# Tuning a nanobody against a group II intron maturase domain

The nanobody covers a largely helical surface of a bacterial group II intron maturase-specific domain-containing protein. Aromatic side chains lie among many arginines and a few acidic residues, and the site extends onto loops near the C-terminus.

Target sequence: MRTEKSRLRRSLLSLQELMRRIRHHTIGDQVGEINDFLRGHYAYYRVAGNLRCLVKVYRAVERYWRQMLRSRSWAGRRLTWDQYHQIKARTPLLKPKLRLPHAELQALAVL

Starting nanobody: EVQLLESGGGEVQPGGSLRLSCAASGFRIRYSMMSWYRQAPGKQREWVSTIFPIGDIEYAESVKGRFTISRDNAKNTLYLQMSSLRAEDTAVYYCAKITDTSDPDYAGVTYYWGQGTLVTVKP

Predicted starting complex, target first:
Amino acid sequence: MRTEKSRLRRSLLSLQELMRRIRHHTIGDQVGEINDFLRGHYAYYRVAGNLRCLVKVYRAVERYWRQMLRSRSWAGRRLTWDQYHQIKARTPLLKPKLRLPHAELQALAVL
Amino acid sequence: EVQLLESGGGEVQPGGSLRLSCAASGFRIRYSMMSWYRQAPGKQREWVSTIFPIGDIEYAESVKGRFTISRDNAKNTLYLQMSSLRAEDTAVYYCAKITDTSDPDYAGVTYYWGQGTLVTVKP
Repeated sequence: MRTEKSRLRRSLLSLQELMRRIRHHTIGDQVGEINDFLRGHYAYYRVAGNLRCLVKVYRAVERYWRQMLRSRSWAGRRLTWDQYHQIKARTPLLKPKLRLPHAELQALAVL
Repeated sequence: EVQLLESGGGEVQPGGSLRLSCAASGFRIRYSMMSWYRQAPGKQREWVSTIFPIGDIEYAESVKGRFTISRDNAKNTLYLQMSSLRAEDTAVYYCAKITDTSDPDYAGVTYYWGQGTLVTVKP
């Protein structure tokens, strides 16, 4: 049986692989791939009853995406915090939602 | 737009094998929680198997050891290899994507379903 730490670590390894693969894609394409990743991992941790990991995965995506963007050339300069916030505002990442209906949780426990 | 198209169903003798496919479009199955369900005539839809984003796999007890779920991320296709088929396996088989809901006021998951593919195990 996997622990929360082990499941999260595997998600983060998959995230590192995703970031490497999309590094040279356009920002719009990157966000599309990242949000697809987020939707699947949010569903996974929600079904597992591990709502804390939804936030942890989101925060990791924010960190890894920012780190990847900073490692690219931006007119010969590092990406500023203002530039990063403008990118997020234009192409927002999918935020986790933590409020769950009890009936839906009971239905998902069958998995 | 999320679309799921099952194929590979048909008639088979007891003990036979079939491979079901589910072609996905509008999302990447690599990062998705993907499942097979089935529905026999007059019965409720029942869970068969799930592959999770991190690669973990679960099976219903009734199919464990006989069915294998897998995915081909390059083809964006989910598979169900069925072997040692029995009469009770006769059903319409459905591919499902289980994803976090997009409703900002509602935290939960949404199911997207294919149209199904019929598997008939002859008596």

All structures here are computer models, and every effect on binding is a prediction drawn from them. Numbering runs sequentially along each chain, with no antibody scheme.

Initially, the binder's CDR1 loop lies against target Leu18, Glu33 and Phe37, CDR2 covers target Arg10 and Tyr44, and CDR3 reaches target Arg46 and Lys97. Each mutant is built on the best design so far.

## 1. Serine in place of Tyr31

Tyr31, in CDR1, rests against target Leu18 and Phe37 and hydrogen bonds to Arg21. The mutant scores below the starting design. No reliable pose emerges, so lost ring packing is only a possible explanation.

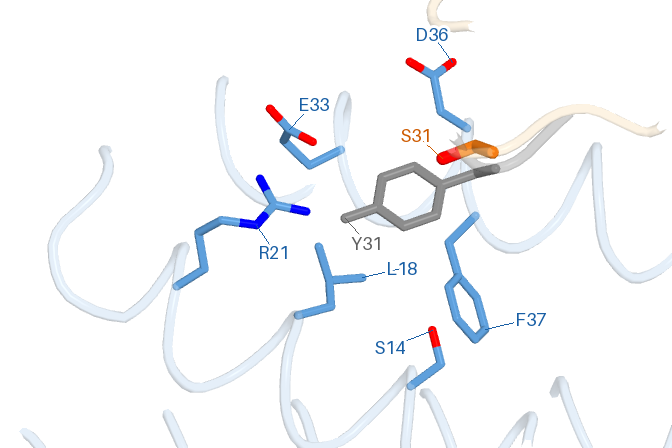
Serine (orange) replaces binder Tyr31 (gray), with target residues including Leu18, Arg21 and Phe37 in blue. Only one of the repeated predictions is pictured each time, with dashes for its possible hydrogen bonds; the text follows the consensus of the predictions, so the two can differ.

## 2. Phenylalanine in place of Arg28

Arg28 of CDR1 forms a salt bridge with target Glu33 and a backbone hydrogen bond to Asp36. The calculation strongly disfavors phenylalanine. The mutant's placement is uncertain, though a neutral ring cannot supply a salt bridge.

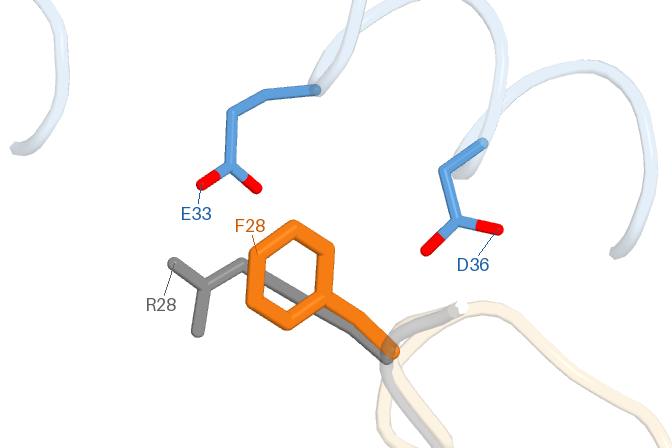
Phenylalanine in place of Arg28, overlaid on the earlier pose beside target Glu33 and Asp36.

## 3. Serine in place of Thr101

In CDR3, Thr101 makes a backbone hydrogen bond to target Lys97. Serine outperforms it in silico and is carried forward. That bond persists, and binder Tyr106 adds another to Lys97, while binder Ala107 loses its bond to target Arg99. Removing the methyl group may let the loop settle differently.

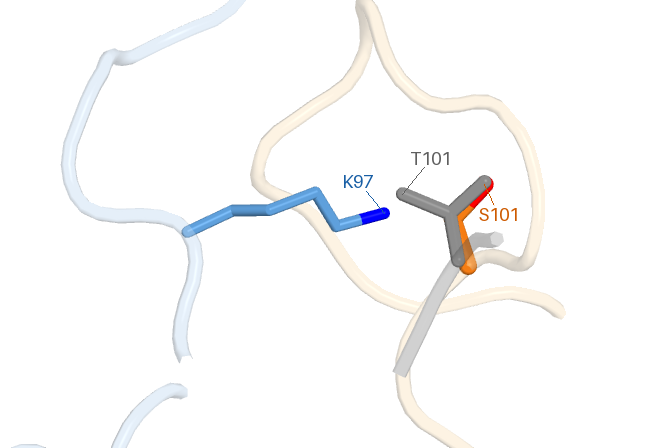
Serine in place of Thr101, beside target Lys97.

## 4. Arginine in place of Glu58

Glu58, in CDR2, has no consistent contact with the target. The substitution brings a predicted gain and is kept. Arginine lies against target Leu111 and hydrogen bonds to its backbone, which seems to outweigh having the like charge of target Arg7 nearby. Binder Arg28 also shifts from target Glu33 and Asp36 toward Arg21.

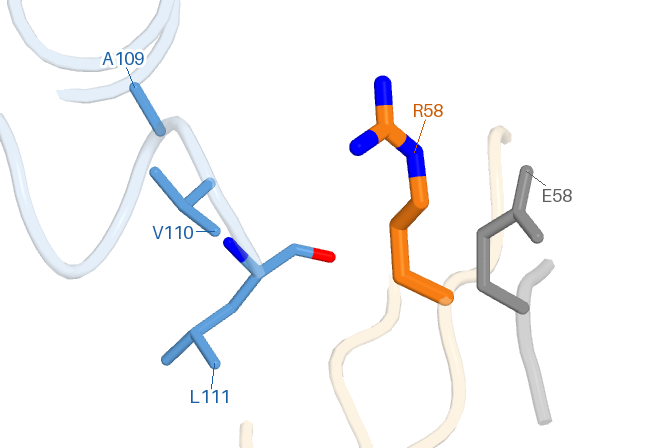
Arginine in place of Glu58, with target Ala109, Val110 and Leu111.

## 5. Threonine in place of Phe27, tyrosine in place of Asp100

Phe27 of CDR1 only grazes target Asp36. Asp100 of CDR3 sits against target Arg39, Tyr42 and Ala43, with a backbone hydrogen bond to Arg39 and a salt bridge to Arg46. Together, the substitutions score below the best design so far.

Thr27 makes no lasting contact. Tyr100 reaches target Leu54 and Lys97 but gives up both of aspartate's polar links. That may be the cost, although the two substitutions cannot be judged separately.

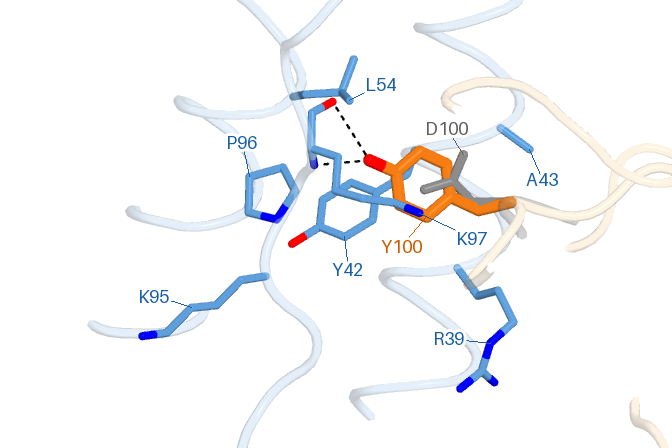
Tyrosine in place of Asp100, with target Arg39, Tyr42, Ala43, Leu54 and Lys97.

## 6. Tryptophan in place of Ser101

Ser101 holds target Lys97 through a backbone hydrogen bond. Tryptophan produces a large predicted loss. The modelling settles on no dependable pose, but the earlier preference for serine over threonine suggests that this part of CDR3 tolerates little bulk.

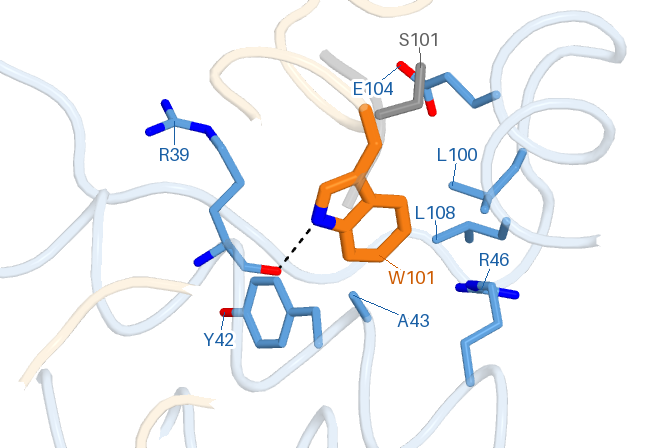
Tryptophan in place of Ser101, with target residues including Arg39, Tyr42, Arg46 and Glu104.

## 7. Arginine in place of Ser101

The same serine, bonded to target Lys97, now becomes long and positively charged. This mutant falls far below the best design so far. Arg101 finds no steady partner, and binder Arg58 loses its hold on target Leu111. Size could again be responsible, perhaps compounded by the basic surroundings.

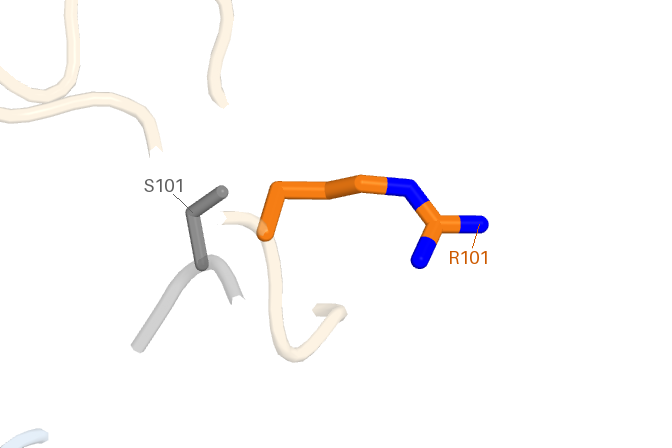
Arginine in place of Ser101, with the earlier binder overlaid on the new pose and no target residue close enough to draw.

## 8. Tyrosine in place of Arg58

Arg58 of CDR2 touches target Leu111 and hydrogen bonds to its backbone. Tyrosine underperforms by a wide margin in silico. It does not engage the target consistently, and the binder's framework Trp47 also parts from Leu111. Arginine's reach and hydrogen bond donors probably suit this chain end better than tyrosine or glutamate.

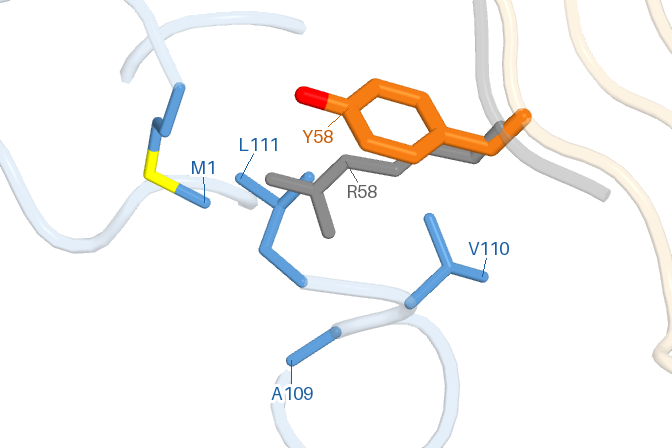
Tyrosine in place of Arg58, with target Met1, Ala109, Val110 and Leu111.

## 9. Glutamine in place of Asp100

Asp100 pairs with target Arg46 while nestling against Arg39, Tyr42 and Ala43. The neutral amide is disfavored by the calculation. Glutamine retains the backbone bond to target Arg39 and adds a hydrogen bond to the Lys95 backbone, apparently too little to make up for the missing salt bridge.

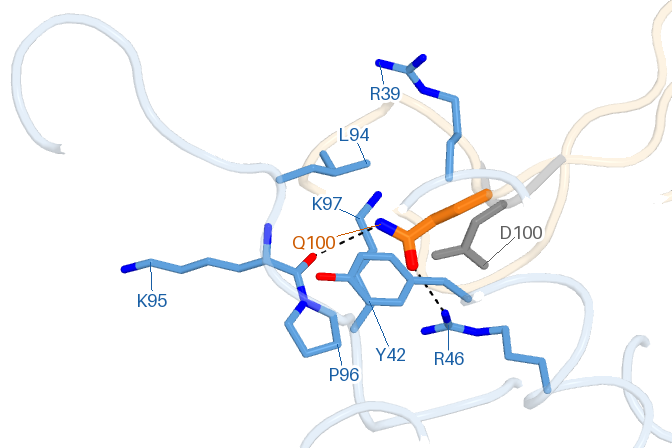
Glutamine in place of Asp100, with target Arg39, Tyr42, Arg46, Lys95 and Lys97.

## 10. Leucine in place of Tyr31

Tyr31 combines contact with target Leu18 and Phe37 with a hydrogen bond to Arg21. With leucine, the predicted loss is large. Only the Phe37 contact survives, and the binder's Arg28 and its own Lys97 lose their links to target Asp36. Hydrophobicity alone appears insufficient here.

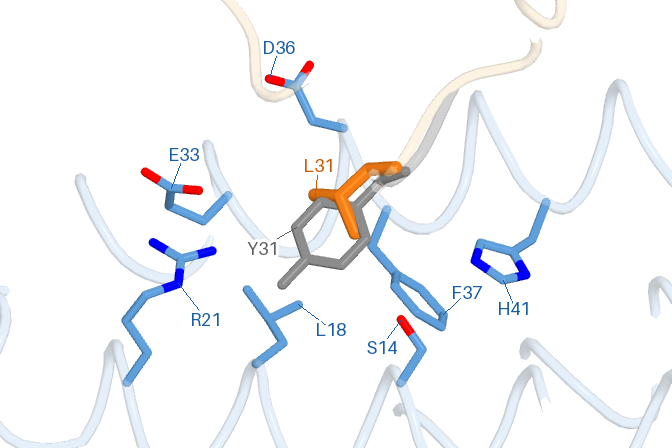
Leucine in place of Tyr31, with target Leu18, Arg21, Asp36 and Phe37.

## 11. Arginine in place of Tyr31

This substitution puts a positive charge where tyrosine meets target Leu18, Arg21 and Phe37. It scores far below the best design so far. Repulsion from target Arg21 is plausible, but there is no trustworthy pose to check that against.

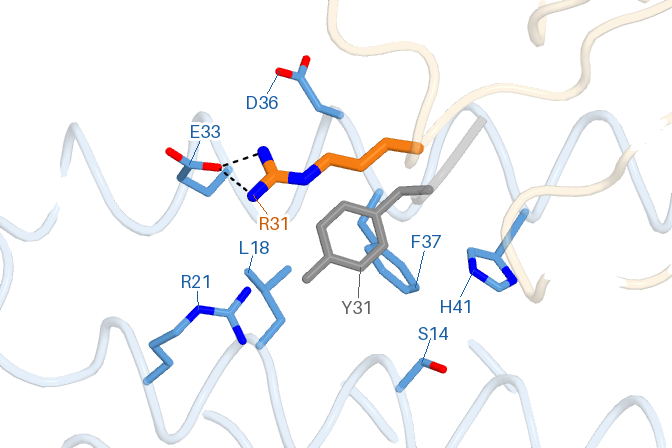
Arginine in place of Tyr31, with target Leu18, Arg21, Phe37 and His41.

## 12. Aspartate in place of Tyr31, leucine in place of Val109

Tyr31 still contacts target Leu18, Arg21 and Phe37, while Val109 of CDR3 now leans on target Leu105 and Leu108. The calculation favors the pair, and both are carried forward.

Asp31 hydrogen bonds to target Ser14 and His41 and stays against Phe37. Leu109 contacts target Ala43 and Glu104, with a backbone hydrogen bond to the latter. Binder Arg28 also rearranges, picking up target Ser14, Glu17 and Leu18 as binder Arg30 loses its salt bridge to Glu17. The new polar network, the leucine packing or both could explain the gain, since neither substitution is tested alone.

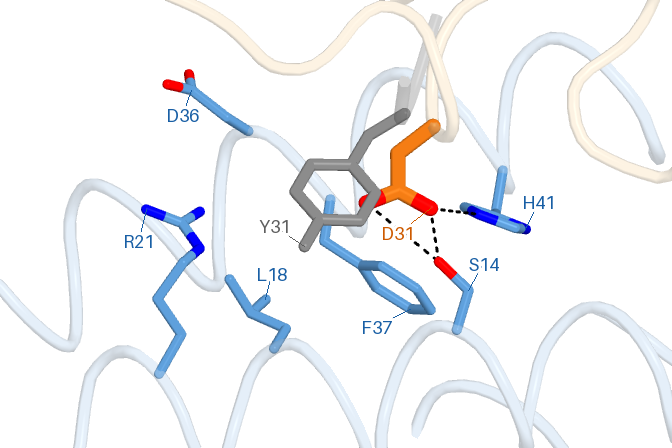
Aspartate in place of Tyr31, with target Ser14, Arg21, Phe37 and His41.

## 13. Glutamate in place of Asp100

Asp100 fits against target Arg39, Tyr42, Ala43 and Arg46, with its backbone bond and salt bridge intact. Glutamate, one methylene longer, is heavily disfavored in silico. It preserves the salt bridge to Arg46 but loses the packing and the bond to Arg39, suggesting that fit matters as well as charge.

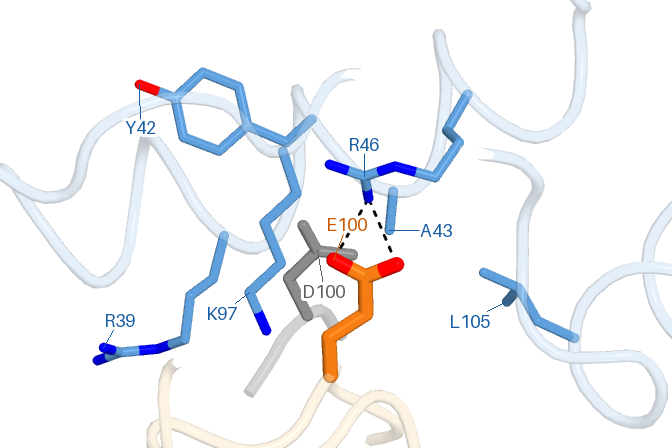
Glutamate in place of Asp100, with target Arg39, Tyr42, Ala43 and Arg46.

## 14. Tryptophan in place of Asp103

Asp103, in CDR3, makes a backbone hydrogen bond to target Lys97. A large predicted loss follows its replacement. Tryptophan trades that bond for contact with target Leu94 and Lys95, and binder Thr99 loses its bonds to the backbone of target Arg39 and Gly40. The bulky ring may pull the loop out of position.

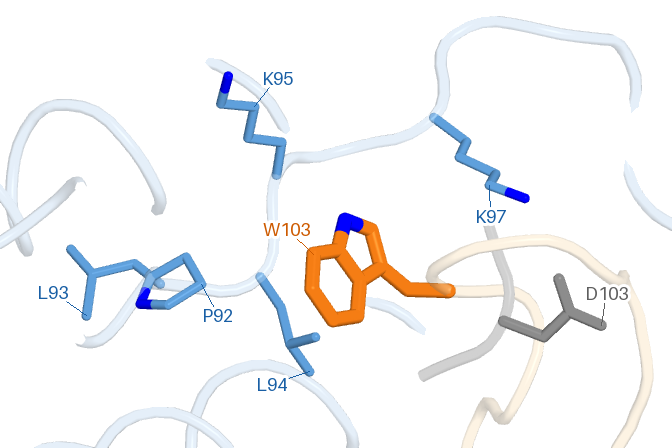
Tryptophan in place of Asp103, with target Leu94, Lys95 and Lys97.

## 15. Isoleucine in place of Arg28

Arg28 now hydrogen bonds to target Ser14, pairs with Glu17 and lies along Leu18 and Arg21. The isoleucine mutant scores below the best design so far. Ile28 touches only Arg21, while binder Arg30 takes over the Glu17 salt bridge. As with phenylalanine, losing arginine's polar contacts is the likely cost.

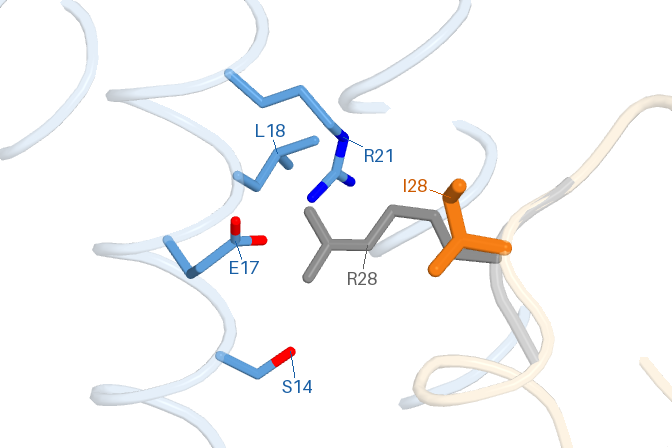
Isoleucine in place of Arg28, with target Ser14, Glu17, Leu18 and Arg21.

## 16. Threonine in place of Asp100

Asp100, linked to target Arg39 and Arg46, is exchanged for a short, neutral, branched residue. The mutant greatly underperforms in silico. Threonine keeps the backbone bond and much of the packing but has no salt bridge, and binder Ser101 and Ser102 lose their bonds to target Lys97 and Arg39, respectively. Compactness without the charge seems inadequate.

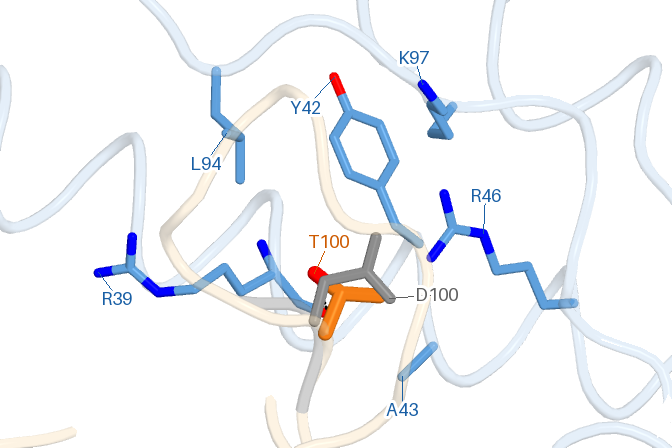
Threonine in place of Asp100, with target Arg39, Tyr42, Ala43, Arg46 and Lys97.

## What this target wants from a binder

The best design overall is mutant 12, which scores far above the start and carries Asp31, Arg58, Ser101 and Leu109. Its interface is modelled with confidence.

Final nanobody: EVQLLESGGGEVQPGGSLRLSCAASGFRIRDSMMSWYRQAPGKQREWVSTIFPIGDIRYAESVKGRFTISRDNAKNTLYLQMSSLRAEDTAVYYCAKITDSSDPDYAGLTYYWGQGTLVTVKP

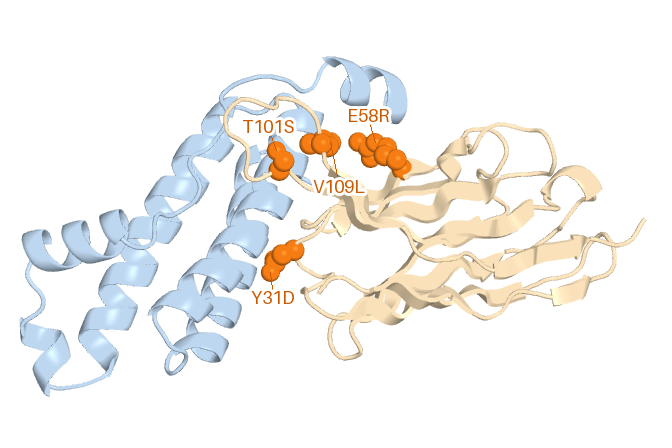
The whole final complex, with the target pale blue, the binder pale orange and side chains that differ from the start as orange spheres.

In CDR3, the predictions favor short polar side chains. Binder Asp100 appears to offer both the charge and the length for the site beside target Arg46. Serine is preferred at 101 and aspartate over tryptophan at 103, both bonding to target Lys97.

In CDR1, they favor Arg28 facing target Glu17, and Asp31 beside target Ser14 and His41, the latter tested only together with binder Leu109. With valine at 109, tyrosine is preferred at 31 over serine, leucine and arginine. In CDR2, arginine is favored at 58, although its contact with target Leu111 does not persist in the final model. Binder Met33, Phe52, Pro53 and Ile54 surround target Tyr44 with nonpolar surface, but no mutant tests them.

The calculations argue against bulk at binder positions 101 and 103, hydrophobic or aromatic replacements for Arg28 and Arg58, positive charge at 31, and lengthening or neutralizing Asp100.